Editing a minibinder against a RiboL-PSP-HEPN domain protein

The target was a RiboL-PSP-HEPN domain-containing protein from Pseudonocardiaceae.

Target sequence: MGDYKTESLKSFVDSIREVEVLLNAEGRPEKSLPEPGDRRDSRDLKNALSRAGLVMLVAHFEGFVKSSLAEYVDAICDAKPPSRRVPDALLDLFTKERIRELSQTEDGKQRALRMRRLFAVYSDLWDEDRSINPRLISGSVLARQFTNAGPESLGAALMLVGVDDPIGDIQGDVRSRGGLAKVNVGVKLQEIVGKRNKIAHGDLTEKPVNSEVRDYLLFLLKVAEAIDELISGRIEYSCSLR

Starting binder: MSEELKKKLDKFVKELAKIQKKLQDEGVSPSMIVMVGFIATQEFAQKYGLGLTEEEFEEFAKEVIKEALERAKKLS

Folding the sequences together gives this model.
């Protein structure tokens, strides 16, 4: 039950292999030491592999989240469920842009056309028994709501697909998988994103050790698996005939 | 640039070339190999106090990465 492995998760698992290559290129203690006086230079250069690895890891995870959100909308577009099976927050996301567009239209004829479209076309989106019209929703619009892997952005995006307590649900799942029984997922996500941001802005005091980046990789893989379960469950709910 | 700094830069580029060759051989994407080079060059520039503006650093890093990749071609 709920064995909906998304294509997004498969792609994420494949993509983090480059991160492992970078970490492996750095990660062994060098058995042959560089010339005297050069040991720190070689270590600092090799740490660039861990720093690049962390930046790449976070970028791949953020791409996975965007792809998973788009995958939910694609499933809705394919199944065309009744509107009552789709979260109000998601319907609002697609409707409010039309309202904003209308309010900013200066030309009277153009405004009248947009008003007719809003009330003749978009009102059906809010009729609970009407099948979702796939022309009115977009995976890319939803994916753009997700800005970074921080707990606030991740939580807000998952609430749009109907997850009521996203960070709490992820935390429960991650803790249940073993090895991370006491993890605070929100704090860990903030830590990882914060370190990525410092590295991206050239803050060279941020030098995670190789084992730390490997621990972040394992953690984000478990978070991704939890998100996959949540998205698969939402797809099942929205798209099931049951 | 001092002769001591030139020697440090040459050694840095040689080491970067070894890393880039290894990453190429393991199939790492060119864009990620360049990102590694960029991050490593940031470390070098700060360590030796080059005092480069953002634009000057980007030009410097491009030349360092280009030279390292040219040297990586010669590694067997």
């Amino acid at each position: 039950m709920g064995d909906y492995k998304t294509e997004s998760l498969k792609s994420f698992v494949d993509s983090i292999r480059e991160v492992e290559v970078l970490l492996n290129a750095e990660g062994r203690p060098e058995k042959s030491l560089p010339e005297p006086g050069d040991r720190r230079d070689s270590r600092d250069l090799k740490n660039a592999l861990s720093r690049a690895g962390l930046v790449m890891l976070v970028a791949h995870f953020e791409g996975f989240v965007k792809s998973s959100l788009a995958e939910y909308v694609d499933a809705i577009c394919d199944a065309k469920p009744p509107s009552r099976r789709v979260p109000d927050a998601l319907l609002d996301l697609f409707t409010k842009e039309r309202i904003r567009e209308l309010s900013q239209t200066e030309d009277g004829k153009q405004r009248a056309l947009r008003m007719r479209r809003l009330f003749a076309v978009y009102s059906d989106l809010w009729d609970e028994d009407r099948s979702i019209n796939p022309r009115l929703i977009s995976g890319s619009v939803l994916a753009r709501q997700f800005t970074n892997a921080g707990p606030e952005s991740l939580g807000a995006a998952l609430m749009l697909v109907g997850v009521d307590d996203p960070i709490g649900d992820i935390q429960g799942d991650v803790r249940s998988r073993g090895g991370l029984a006491k993890v605070n997922v929100g704090v860990k996500l903030q830590e990882i994103v914060g370190k990525r941001n410092k590295i991206a802005h050239g803050d060279l005091t941020e030098k995670p050790v190789n084992s730390e980046v490997r621990d972040y990789l394992l953690f984000l893989l478990k978070v991704a698996e939890a998100i996959d379960e949540l998205i698969s469950g939402r797809i099942e709910y929205s798209c099931s005939l049951r | 640039m001092s002769e001591e700094l030139k020697k440090k830069l040459d050694k840095f580029v040689k080491e970067l070339a070894k890393i880039q060759k290894k990453l190429q051989d393991e199939g790492v994407s060119p864009s990620m190999i360049v990102m590694v080079g960029f991050i490593a060059t940031q470390e070098f520039a700060q360590k030796y106090g080059l005092g480069l503006t953002e634009e000057e650093f980007e030009e410097f890093a491009k030349e360092v990465i280009k030279e390292a990749l040219e040297r990586a071609k010669k590694l067997s």

The structures and effects described here are unverified predictions from a structural model, not measurements.

The first candidate introduced L16→V into the binder, which was predicted to be a large setback for binding. In the first helix, L16 only grazed the target's L45, as did the valine, but the neighbouring binder residues F12 and E15 lost their packing on L45. A shorter, beta-branched side chain may have supported this helix less well. The starting design remained the incumbent.

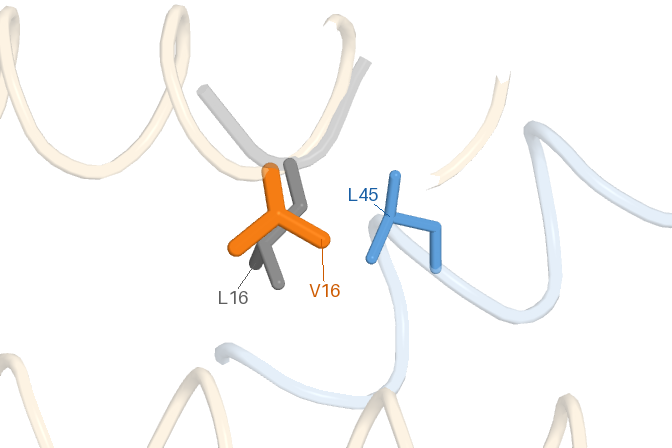
L16→V beside the target's L45, with the old side chain in gray, the new one in orange and target residues in blue. Only one of the repeated predictions is pictured each time, with dashes for its possible hydrogen bonds; the text goes by what most predictions agree on, which may be fewer bonds.

Carrying A40→Y, the binder was expected to attach much less firmly. The alanine, in the second helix, had been in marginal contact with the target's L45 and A48. With tyrosine there, the model could not place the binder reliably, leaving no contacts to explain the result. The edit was dropped.

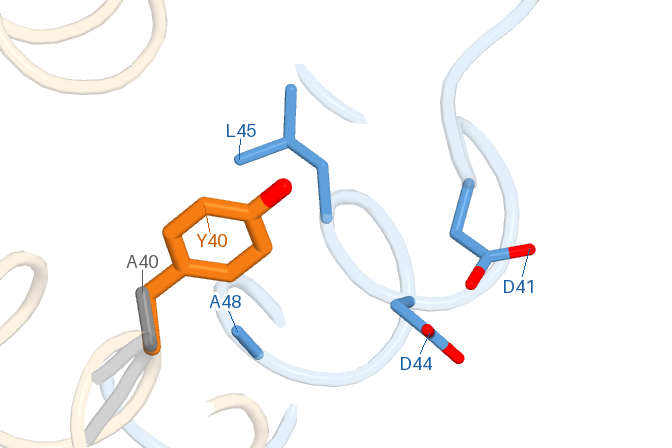
A40→Y with the target's D41, D44, L45 and A48.

Predicted affinity following V36→Y turned out far lower. From the second helix, V36 had rested on the target's L22 and L49. The tyrosine met P34 and L45 instead, and the binder sat in a different pose. The ring was probably too bulky for the space beside those leucines, and the valine stayed.

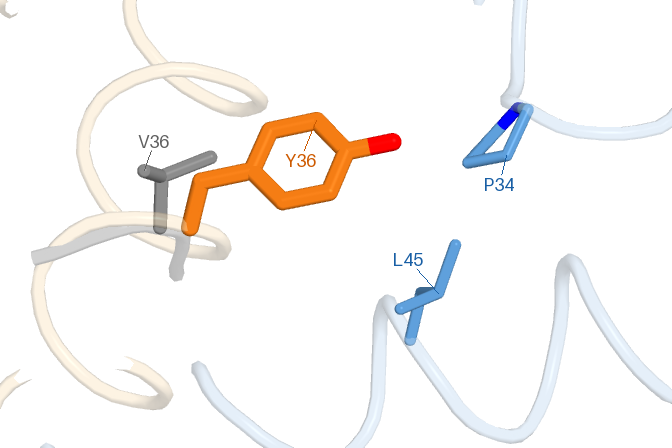
V36→Y with the target's P34 and L45, the old binder overlaid on the new pose.

L23→F/G27→S probably impaired binding severely. L23, late in the first helix, had packed against the target's L22, while G27 in the following loop just brushed E18. No dependable pose emerged. Phenylalanine could have crowded the contact, or the turn could have needed glycine's backbone freedom; the two cannot be separated here, and neither edit was kept.

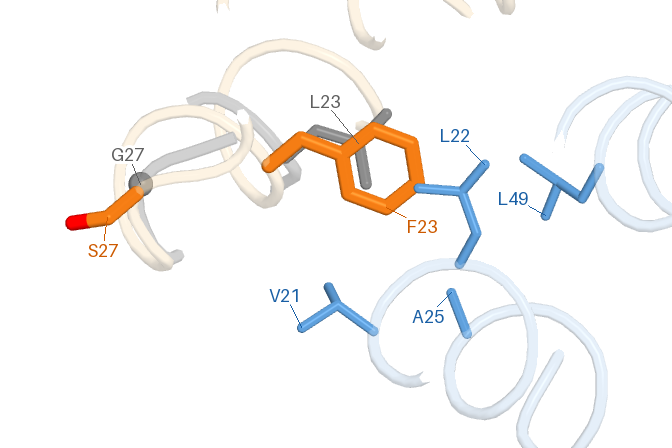
L23→F/G27→S with the target's V21, L22, A25 and L49.

Introduced together, E15→F/I39→F were a predicted improvement for binding. In the first helix, E15 had lain against the target's L45, whereas F15 packed on the loop residue P36. In the second, F39 kept the isoleucine's contacts with the target's A48, R51 and A52 and reached further, to V55 and I199. Binder K18 gained the target's P34 and binder M32 gained V19 and A52, although K11 lost its salt bridge to D38, and F12 and I19 lost some leucine packing. Both rings plausibly covered more nonpolar surface, but neither can take sole credit. This candidate became the incumbent.

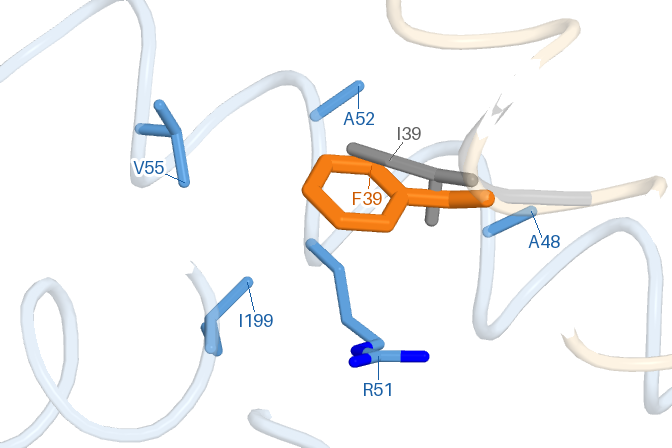
I39→F with the target's A48, R51, A52, V55 and I199.

With S29→A/Q46→K, the binder was modelled as attaching much less firmly. S29, in the loop between the first two helices, had hydrogen-bonded to the target's E18 through both backbone and side chain; alanine hardly reached it. K46 packed on the target's L204 as the glutamine had, but binder Q42 lost its hydrogen bond to R51, and M32 its contact with A52. Losing the serine's bonds is a likely cause, though the lysine may have contributed. The incumbent stood.

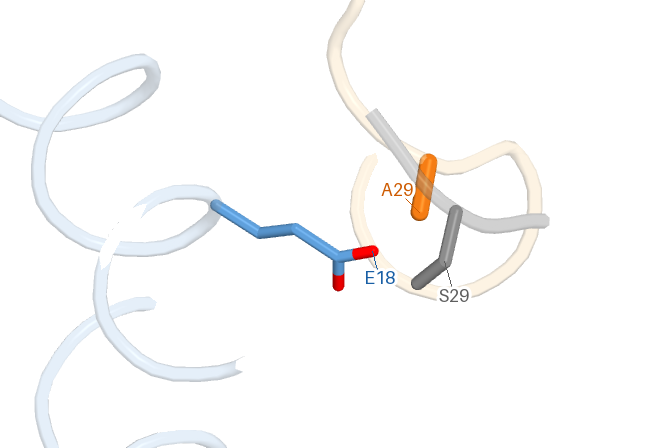
S29→A beside the target's E18.

Computed affinity following V28→L was essentially unchanged. This loop residue had packed on the target's V21 and L22, and the longer leucine added E18. Binder I19 also picked up the target's P34, and V36 picked up L22. The site evidently accepted either aliphatic side chain, but more contacts did not amount to a better design, and the incumbent kept its valine.

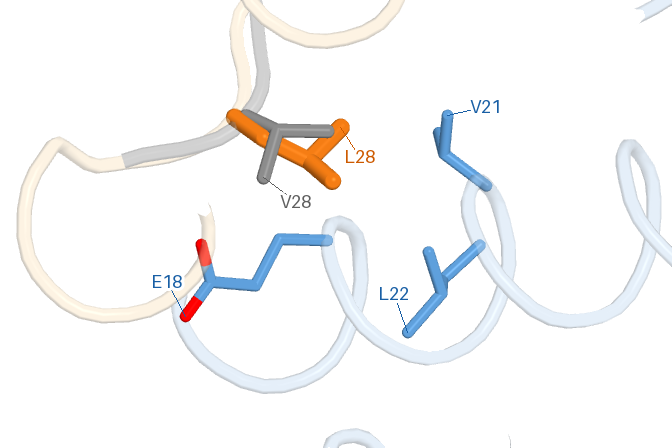
V28→L with the target's E18, V21 and L22.

F15→K/F39→R probably weakened binding greatly. The binder's F15 had covered the target's P36, and F39 the patch running from A48 to V55 and I199. With both rings replaced by positive charges, there was no trustworthy pose. Charged groups are costly to bury against nonpolar surface, and the arginine would also have faced the target's R51. Both phenylalanines were retained.

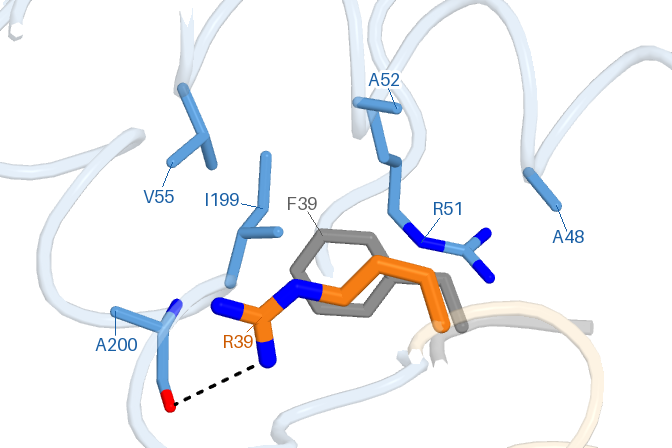
F39→R with the target's A48, R51, A52, V55, I199 and A200.

In this binder, V28→A/K47→M amounted to a large predicted setback. Alanine gave up the valine's packing on the target's V21 and L22, merely skimming E18. In the second helix, K47 had formed a salt bridge with the target's D41 while lying near the like-charged R40; methionine simply packed on D41 and L45. Contacts along the first helix also shifted. Either the lost hydrophobic cover or the lost ion pair could account for the decline, and the candidate was set aside.

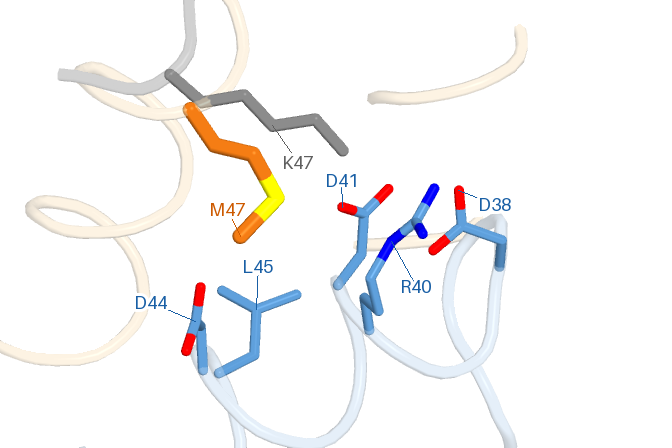
K47→M with the target's D38, R40, D41, D44 and L45.

Carrying V28→L/E54→K, the binder was predicted to attach more firmly. L28 packed on the target's V21 and L22, as the valine had, and binder K47 no longer sat close to R40. Position 54, in the third helix, made no steady target contact as either residue. Because V28→L alone had been neutral, the gain seems to have required the lysine, alone or in combination, but the contacts do not show why. Both edits passed into the new incumbent.

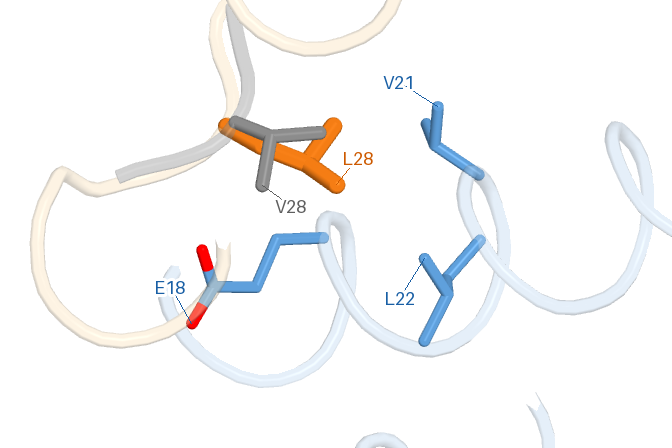
V28→L among the target's E18, V21 and L22.

Modelled affinity following S29→L/M32→H came out far lower. L29 kept the backbone hydrogen bond to the target's E18 but had no hydroxyl to offer. M32, early in the second helix, had nestled among the target's E18, V19, L22, A52 and M56. Histidine hydrogen-bonded to E18 but packed only on M56, and binder M35 lost A52. The new hydrogen bond, and a salt bridge from binder K47 to D44, apparently could not repay those losses. Neither edit was carried forward.

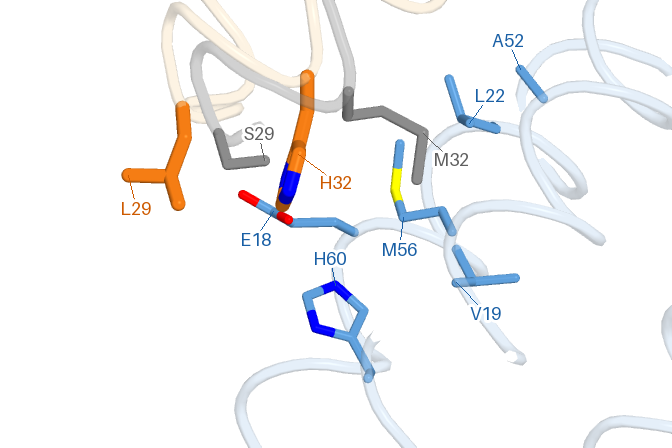
S29→L/M32→H with the target's E18, V19, L22, A52, M56 and H60.

E26→D/S31→R probably made no real difference to binding. At the end of the first helix, the shorter aspartate loosened the contact E26 had made with the target's V21. At the start of the second, arginine lay against the target's M56 just as serine had. These positions may be tolerant, or their effects may have cancelled. The incumbent was unchanged.

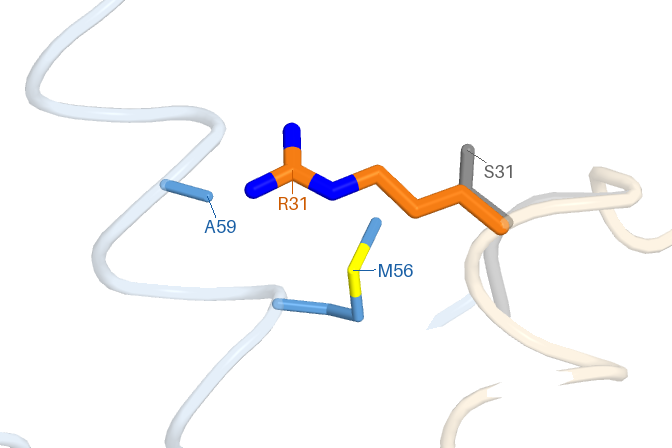
S31→R with the target's M56 and A59.

Introduced into the current incumbent, A40→Y was a predicted improvement. Where alanine had scarcely touched the target's A48, tyrosine packed on D44, L45 and A48. Binder F15 gained the target's E35, while M35 lost M56 and E43 lost its salt bridge to R51. The same edit had fared badly in the starting design, which lacked F15, L28, F39 and K54. Those changes may have settled the binder enough for the ring to fill a gap, so an edit's value can depend on its background. This candidate became the incumbent.

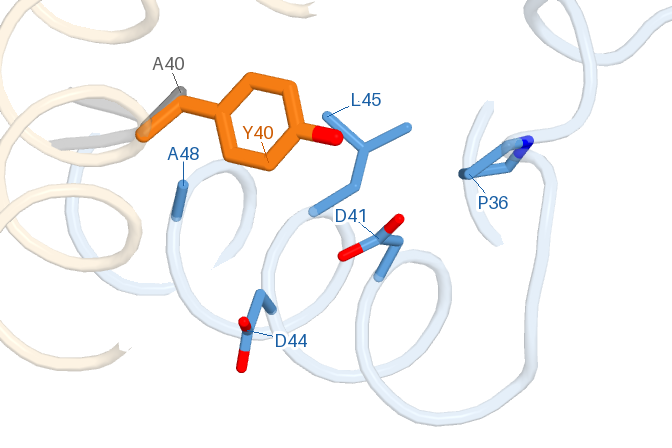
A40→Y with the target's P36, D41, D44, L45 and A48.

With L28→R, the binder was expected to hold the target far less firmly. The leucine had covered the target's E18, V21 and L22, and with arginine the model found no convincing placement. Although E18 offered an opposite charge, the site appeared to prefer hydrophobic cover, consistent with valine and leucine both working there. L28 stayed.

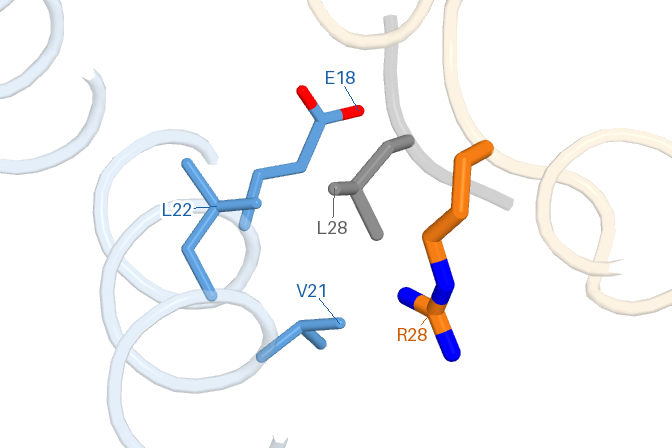
L28→R with the target's E18, V21 and L22.

Predicted affinity following E26→A/F39→H was much lower. Binder E26 had leaned on the target's V21, and F39 on A48, R51, A52, V55 and I199; the candidate had no reliable pose. Histidine is aromatic but smaller and more polar than phenylalanine, so it plausibly suited that patch poorly, though the alanine's share is unknown. The incumbent was retained.

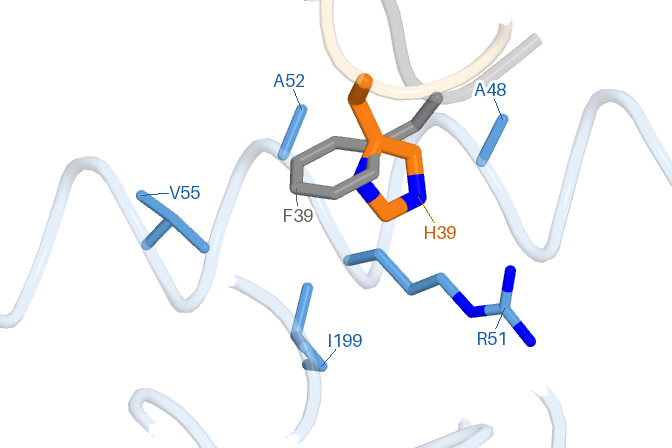
F39→H with the target's A48, R51, A52, V55 and I199.

The best design overall carried E15→F/V28→L/I39→F/A40→Y/E54→K. It was predicted to bind far better than the starting design, with a confidently modelled interface.

Final binder: MSEELKKKLDKFVKFLAKIQKKLQDEGLSPSMIVMVGFFYTQEFAQKYGLGLTKEEFEEFAKEVIKEALERAKKLS

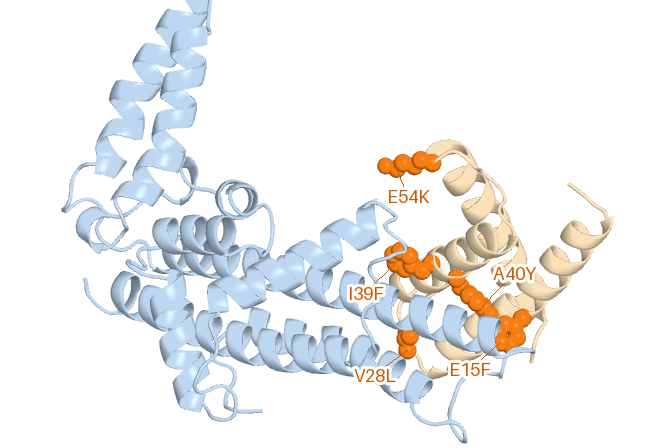
The whole final complex, with the target in pale blue, the binder in pale orange and side chains that differ from the start as orange spheres.

For this target, the predictions favored broad hydrophobic packing edged with polar contacts. On the binder, that meant phenylalanine at 15 against the target's P34–P36 loop and L45, phenylalanine at 39 across A48, R51, A52, V55 and I199, and, with the other edits in place, tyrosine at 40 over D44, L45 and A48. Aliphatic side chains suited the surface around the target's V21, L22 and L49: leucine at 23, leucine or valine at 28, methionine at 32 and a compact valine at 36. The favored designs also kept S29 bonded to the target's E18 and K47 paired with D41, and the best carried K54 away from the interface.

The predictions disfavored shortening L16, a bulky ring at 36 and arginine at 28. From paired edits, and so less certainly, they also argued against charged or polar replacements at 15, 32 and 39, against altering L23 and G27, and against giving up the serine at 29 or the lysine at 47.